Researcher: The target is a thioesterase II family protein from Streptomyces.

Target sequence: MTRYLRRGGPRHDGRLRMFCFPYAGGGASAYAGWQRWLGTGIEVLPVQLPGREGRMTEPRFTDLPALVADLDRELGEELDHPHVLFGHSMGALIAFALAQHRRARGERLPLALLLGAHHGRGHV

Starting minibinder: MVKVKVNISKEFLKEIDRVGKKLNKELKKIGVDDLLVVFPDEKKNDFREVVNYSPGKVYEDWEKVVEELLSKI

This is the structural model for those sequences.
Amino acid sequence: MTRYLRRGGPRHDGRLRMFCFPYAGGGASAYAGWQRWLGTGIEVLPVQLPGREGRMTEPRFTDLPALVADLDRELGEELDHPHVLFGHSMGALIAFALAQHRRARGERLPLALLLGAHHGRGHV
Amino acid sequence: MVKVKVNISKEFLKEIDRVGKKLNKELKKIGVDDLLVVFPDEKKNDFREVVNYSPGKVYEDWEKVVEELLSKI
């Protein structure tokens, strides 16, 4: 069991998996309630990063490629199942970089990337 | 054969669309104005299509569109 996921997931029940990456000011808890809100047709899997919340005692990564390589190593088996990657802001960067890392290695790609950005808050 | 609508994923594509629409509406409430959906090209082990739910536009140069979106972070 990887420390990138909370206990009890994934359920191995054939559902599409959605891995949700935290934004800079948050953690996996930002996605609390999403499973109920999005319904049972997709399994919501908030990702827990080193140096945040339940992993606060672990050093955080300072380098996106290193984080992505570790994510691929630790989540690879779960990513070999039908899935999507979701994130906004920093989470979008992580999701995109992970997909690119797997593409470069010829590994299974997500069925979709769901990438959000803050467009109207002082961004030109 | 359709793009990301391969036969074995039809039910999953329907879920992705449903979830994407719900996410788009909710994320706007916290200032996330754009949600892009990037779909795979299973024949090339790559991605080929980006949908921006906010304006409903479809883009074929997915890498450029995603990089431009992320450059605003």

Modeller: Every structure and effect here is predicted; none is measured.

Researcher: The first candidate combines F12E, L23Y, L27D and K72H. Binder F12 touches target L16, P82 and L111; binder L23 and L27 share target F86; binder K72 grazes target H119. Is affinity expected to increase?

Modeller: No, a large decrease is expected, and the binder's placement becomes uncertain. Charges probably suit these oily patches poorly.

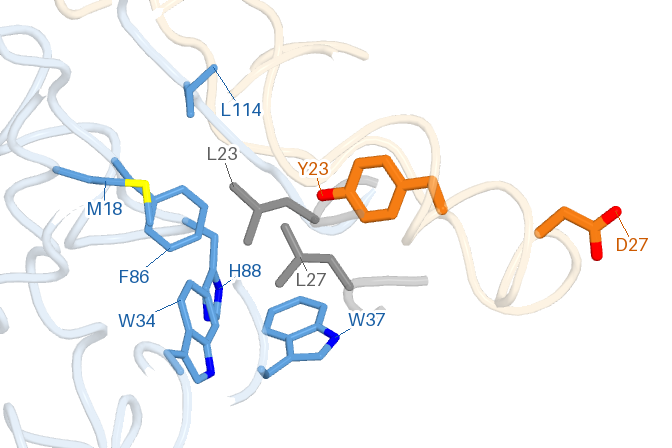
L23Y and L27D, overlaid on the earlier pose near target W34, W37 and F86, with old side chains gray, new ones orange and target residues blue. Each close-up shows one of several predicted models, with close polar atoms joined by dashes; the description keeps to bonds found in a majority of the models.

Researcher: Do F12Y, F39Y, E67K and L69F weaken or strengthen binding? Binder F12, F39 and L69 touch target L16, A112 and A117 respectively; binder E67 has no steady partner.

Modeller: They strengthen predicted binding, making this the template. Binder Y12 keeps its packing and hydrogen-bonds to target G14's backbone, while binder F69 spans target L115 to A117. Either could explain the gain.

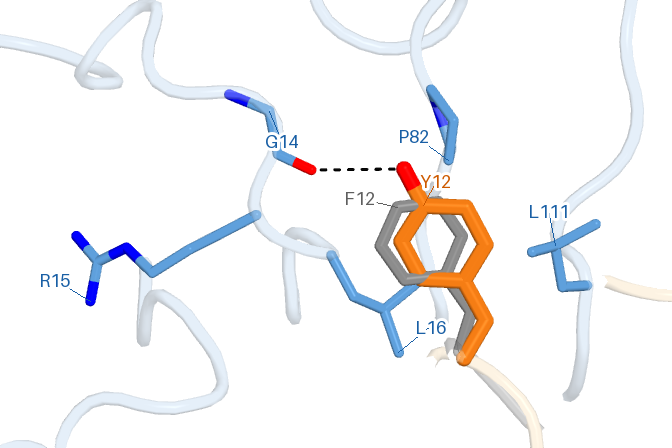
F12Y beside target G14, L16, P82 and L111.

Researcher: What happens with V19L, L35S, L36F and V38A? Binder V19 contacts target M18, L38 and I42; the others line target L113 and L115.

Modeller: Predicted binding drops sharply. Backbone pairing survives, but binder L19 loses target M18, and binder S35 only skims target L115, suggesting that pairing needs hydrophobic support.

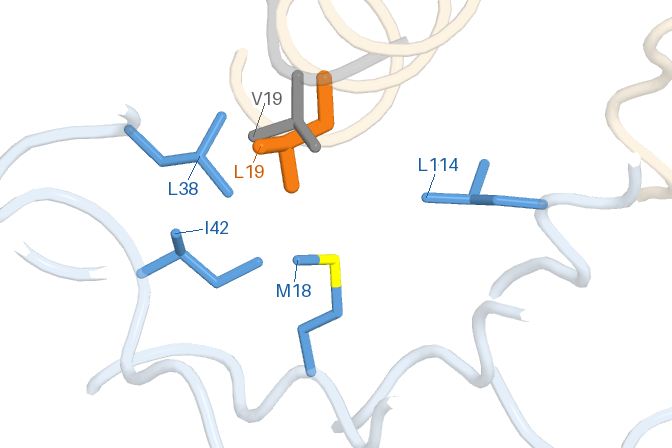
V19L among target M18, L38 and I42.

Researcher: Should N45Q with F69Y raise affinity? Binder N45 bonds to target E107's backbone, and binder F69 covers target L115 to A117.

Modeller: No, little difference is expected, so the template stays. Tyrosine adds hydrogen bonds to the target backbone, perhaps offsetting those lost at binder position 45 and elsewhere.

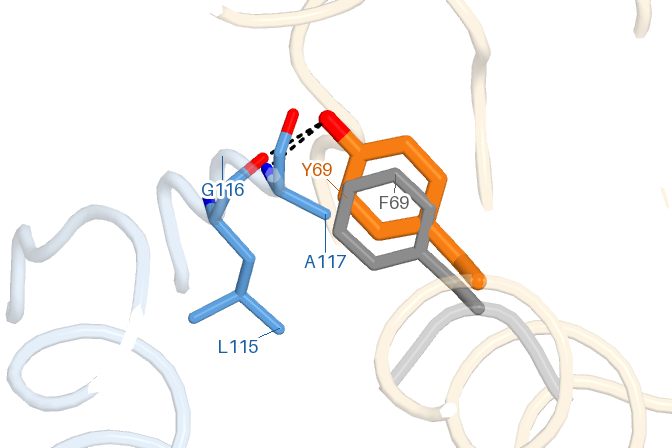
F69Y against target L115, G116 and A117.

Researcher: Do L23E, E26I, D46S and L70K weaken or strengthen binding? Binder L23 and E26 touch target W37, binder D46 pairs with target R103, and binder L70 meets target A92, L93 and F96.

Modeller: They weaken it in the prediction. Binder I26 gains packing, but the salt bridge goes and both new charged residues disengage, probably being ill-suited to nonpolar surfaces.

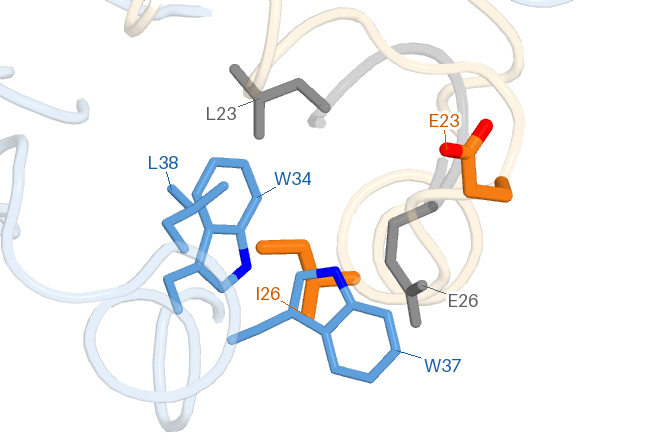
L23E and E26I near target W34, W37 and L38, with the old binder overlaid on the new pose.

Researcher: What happens with L23W and V32H? Binder L23 nestles against target W34, W37 and F86, and binder V32 against target H88, G116 and A117.

Modeller: Modelled binding goes down. Tryptophan shifts to target F86 and H88, and histidine to target H118. Both may be too bulky for the original sites.

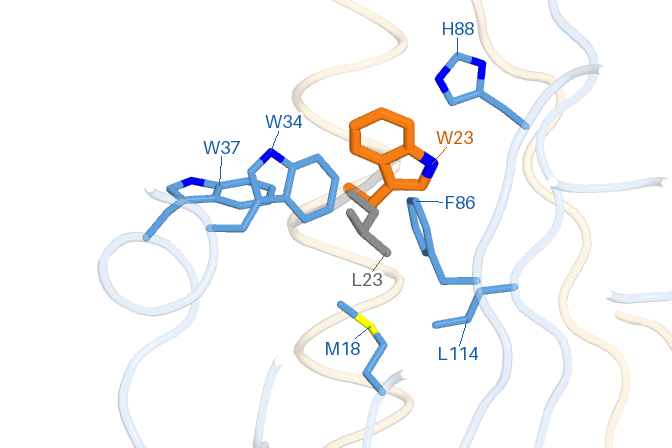
L23W among target W34, W37, F86 and H88.

Researcher: Are L27F and F47I expected to increase affinity? Binder L27 touches target F86; binder F47 reaches target A99, L109, P110 and L113.

Modeller: No, a decrease is expected. Binder F27 retains its partner, but isoleucine makes no lasting contact, probably lacking the ring's reach.

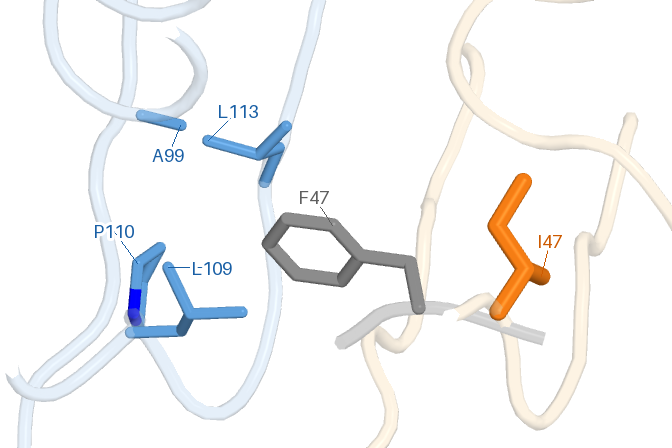
F47I near target A99, L109, P110 and L113.

Researcher: Does P40S weaken or strengthen binding? This proline, in the binder's first strand, rests on target L111.

Modeller: It strengthens predicted binding and joins the template. Serine hydrogen-bonds to the backbone of target P110 and L111. Unlike proline, it has a backbone NH, which plausibly extends the strand pairing. Binder E42 also gains a salt bridge with target R108.

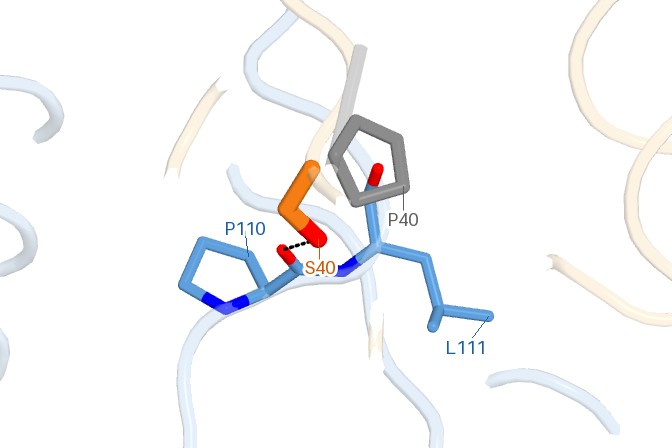
P40S beside target P110 and L111.

Researcher: What happens with I16L and D34M? Binder I16 contacts target L16, V84, L111 and A112; binder D34 pairs backbones with target A117.

Modeller: Computed binding falls. Leucine keeps only target V84 and A112, and methionine loses the backbone bond. Either loss could be responsible.

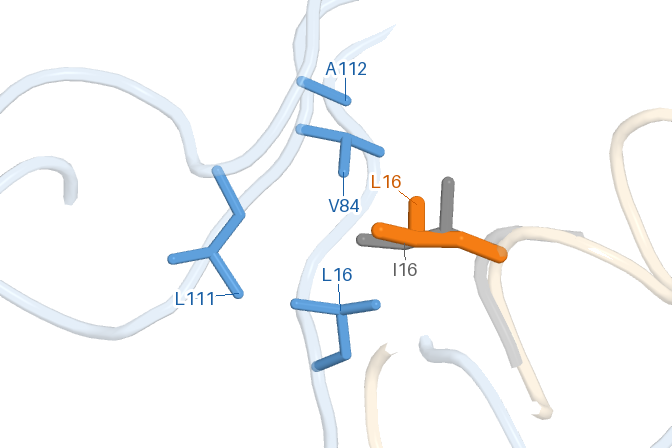
I16L among target L16, V84, L111 and A112.

Researcher: Should L36A with L70A raise affinity? Binder L36 pairs backbones with target L115, while binder L70 lies against target L93 and F96.

Modeller: No, a large decrease is expected. The backbone bond persists, but binder A70 loses contact, probably loosening the second helix's hold.

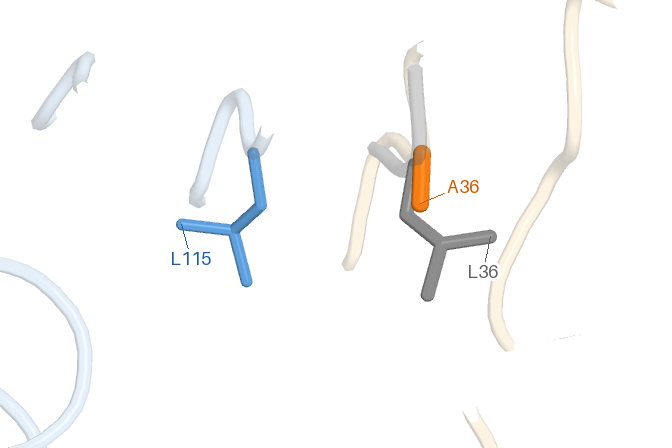
L36A opposite target L115.

Researcher: Do E15F, L35F, S40N and D46F weaken or strengthen binding? The template residues meet target G41, L114, L111 and R103 respectively.

Modeller: They greatly weaken predicted binding. Binder F15 and F35 broaden their packing, but asparagine drops a hydrogen bond to target L111, and binder F46 cannot form a salt bridge. Those losses may dominate.

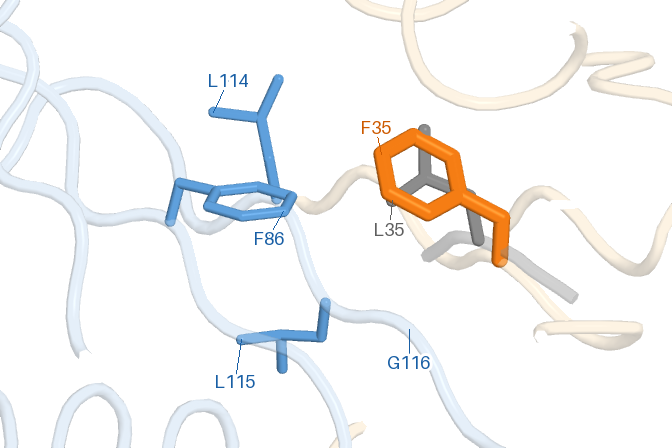
L35F near target F86, L114, L115 and G116.

Researcher: What happens with V19K, K22N, S40R and K72R? The current residues contact target M18, W37, L111 and H119 respectively.

Modeller: Binding is predicted to decline. Binder R72 keeps its contact, but K19 disengages and N22 nearly does. Binder R40 approaches target R108, so repulsion may compound the lost packing.

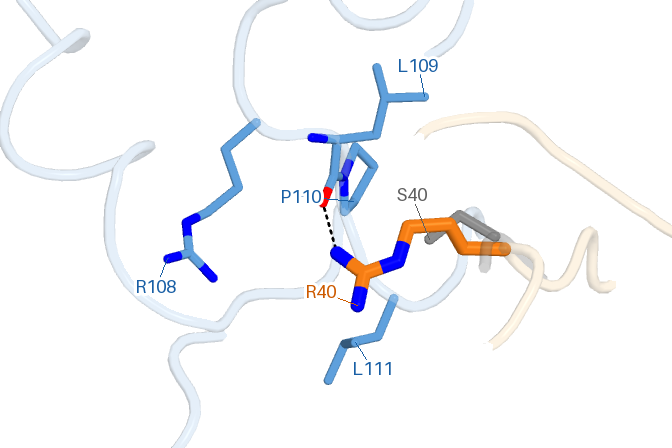
S40R alongside target R108 through L111.

Researcher: Are F47Y and F69N expected to increase affinity? Binder F47's partners include target A99 and P110; binder F69 covers target L115 to A117.

Modeller: No, a decrease is expected. Tyrosine loses both those partners, and asparagine merely brushes target A117. Reduced nonpolar contact is the likely cost.

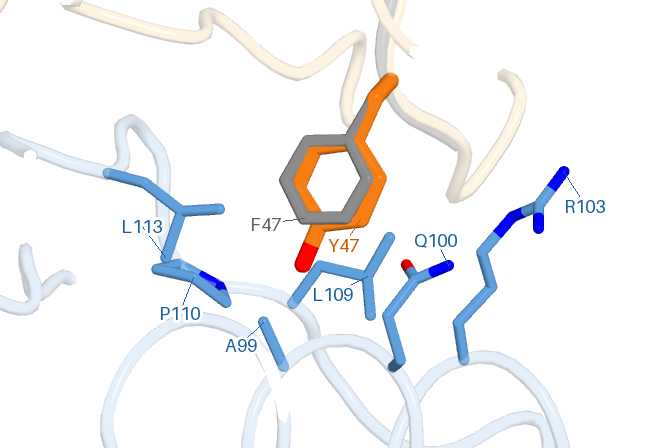
F47Y among target A99, R103, L109, P110 and L113.

Researcher: Does D46G alone weaken or strengthen binding? The aspartate, in the binder's second strand, forms the salt bridge with target R103.

Modeller: It weakens modelled binding. The bridge disappears, as do binder N45's bonds to the target backbone. The charge probably matters, though glycine may also loosen the strand.

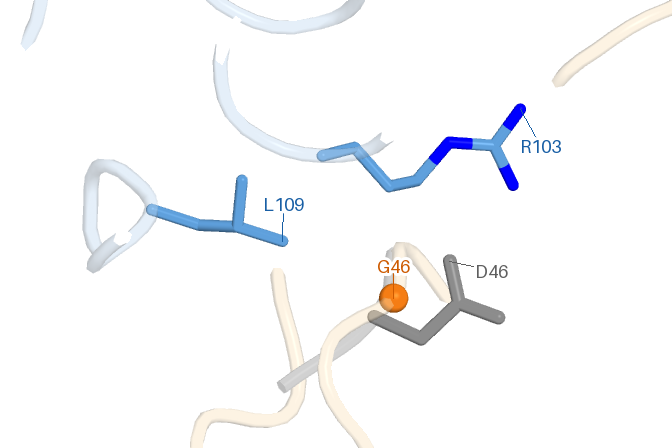
D46G near target R103 and L109.

Researcher: What happens with K22I? This first-helix lysine leans on target W37 and L38, hydrogen-bonding to the former's backbone.

Modeller: Predicted binding stays about level, and the template is kept. Isoleucine preserves the packing, suggesting the hydrogen bond is dispensable.

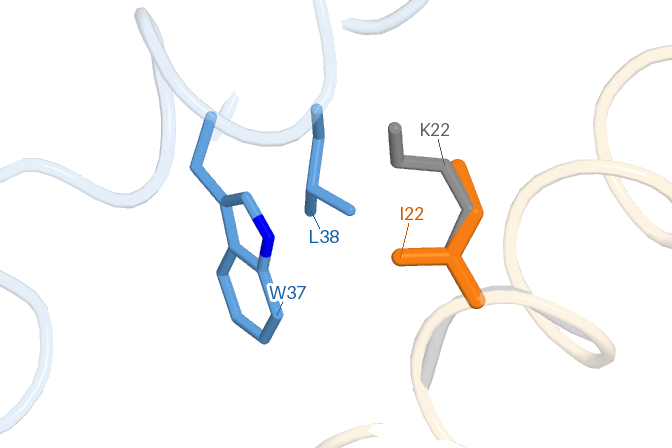
K22I beside target W37 and L38.

Researcher: Should K44E with P55T raise affinity? Both lie in binder loops without steady target contact.

Modeller: Yes, a large increase is expected, and this becomes the template. Neither new residue engages the target, so contacts don't explain the gain.

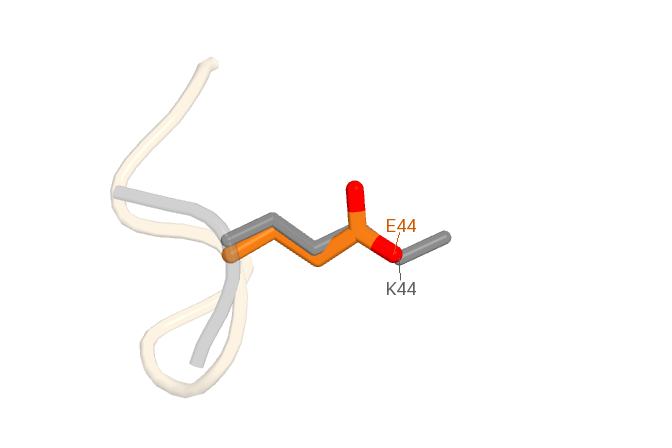
K44E, with no target residue close enough to draw.

Researcher: Which candidate is best overall?

Modeller: The one carrying F12Y, F39Y, P40S, K44E, P55T, E67K and L69F. It has a confidently modelled interface and is predicted to bind far better than the start.

Its sequence: MVKVKVNISKEYLKEIDRVGKKLNKELKKIGVDDLLVVYSDEKENDFREVVNYSTGKVYEDWEKVVKEFLSKI

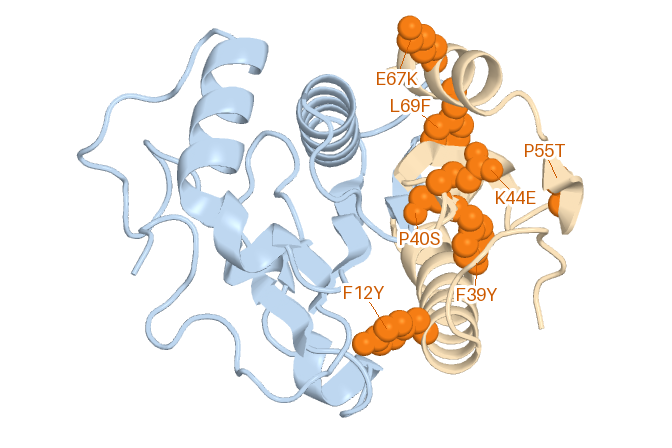
The final complex, target pale blue and binder pale orange, with side chains differing from the start as orange spheres.

Researcher: What does this target want from a binder?

Modeller: The predictions favor a strand, binder positions 33 to 40, paired with target L111 to A117, with serine at its far end. Hydrophobic packing flanks it. On one side, binder Y12, I16, V19, L23 and L27 cover the patch that includes target L16, M18, W37 and F86. On the other, binder F47, W62, F69 and L70 cover the surface around target F96, L113 and L115. An acidic residue at binder position 46 complements target R103, and the loop pair E44 and T55 helps for unexplained reasons.

The predictions disfavor charges at binder positions 12, 19, 23, 27 and 70, extra bulk at 23 and 32, and smaller side chains at 35, 47, 69 and 70. These warnings come from combined changes, so each is tentative on its own.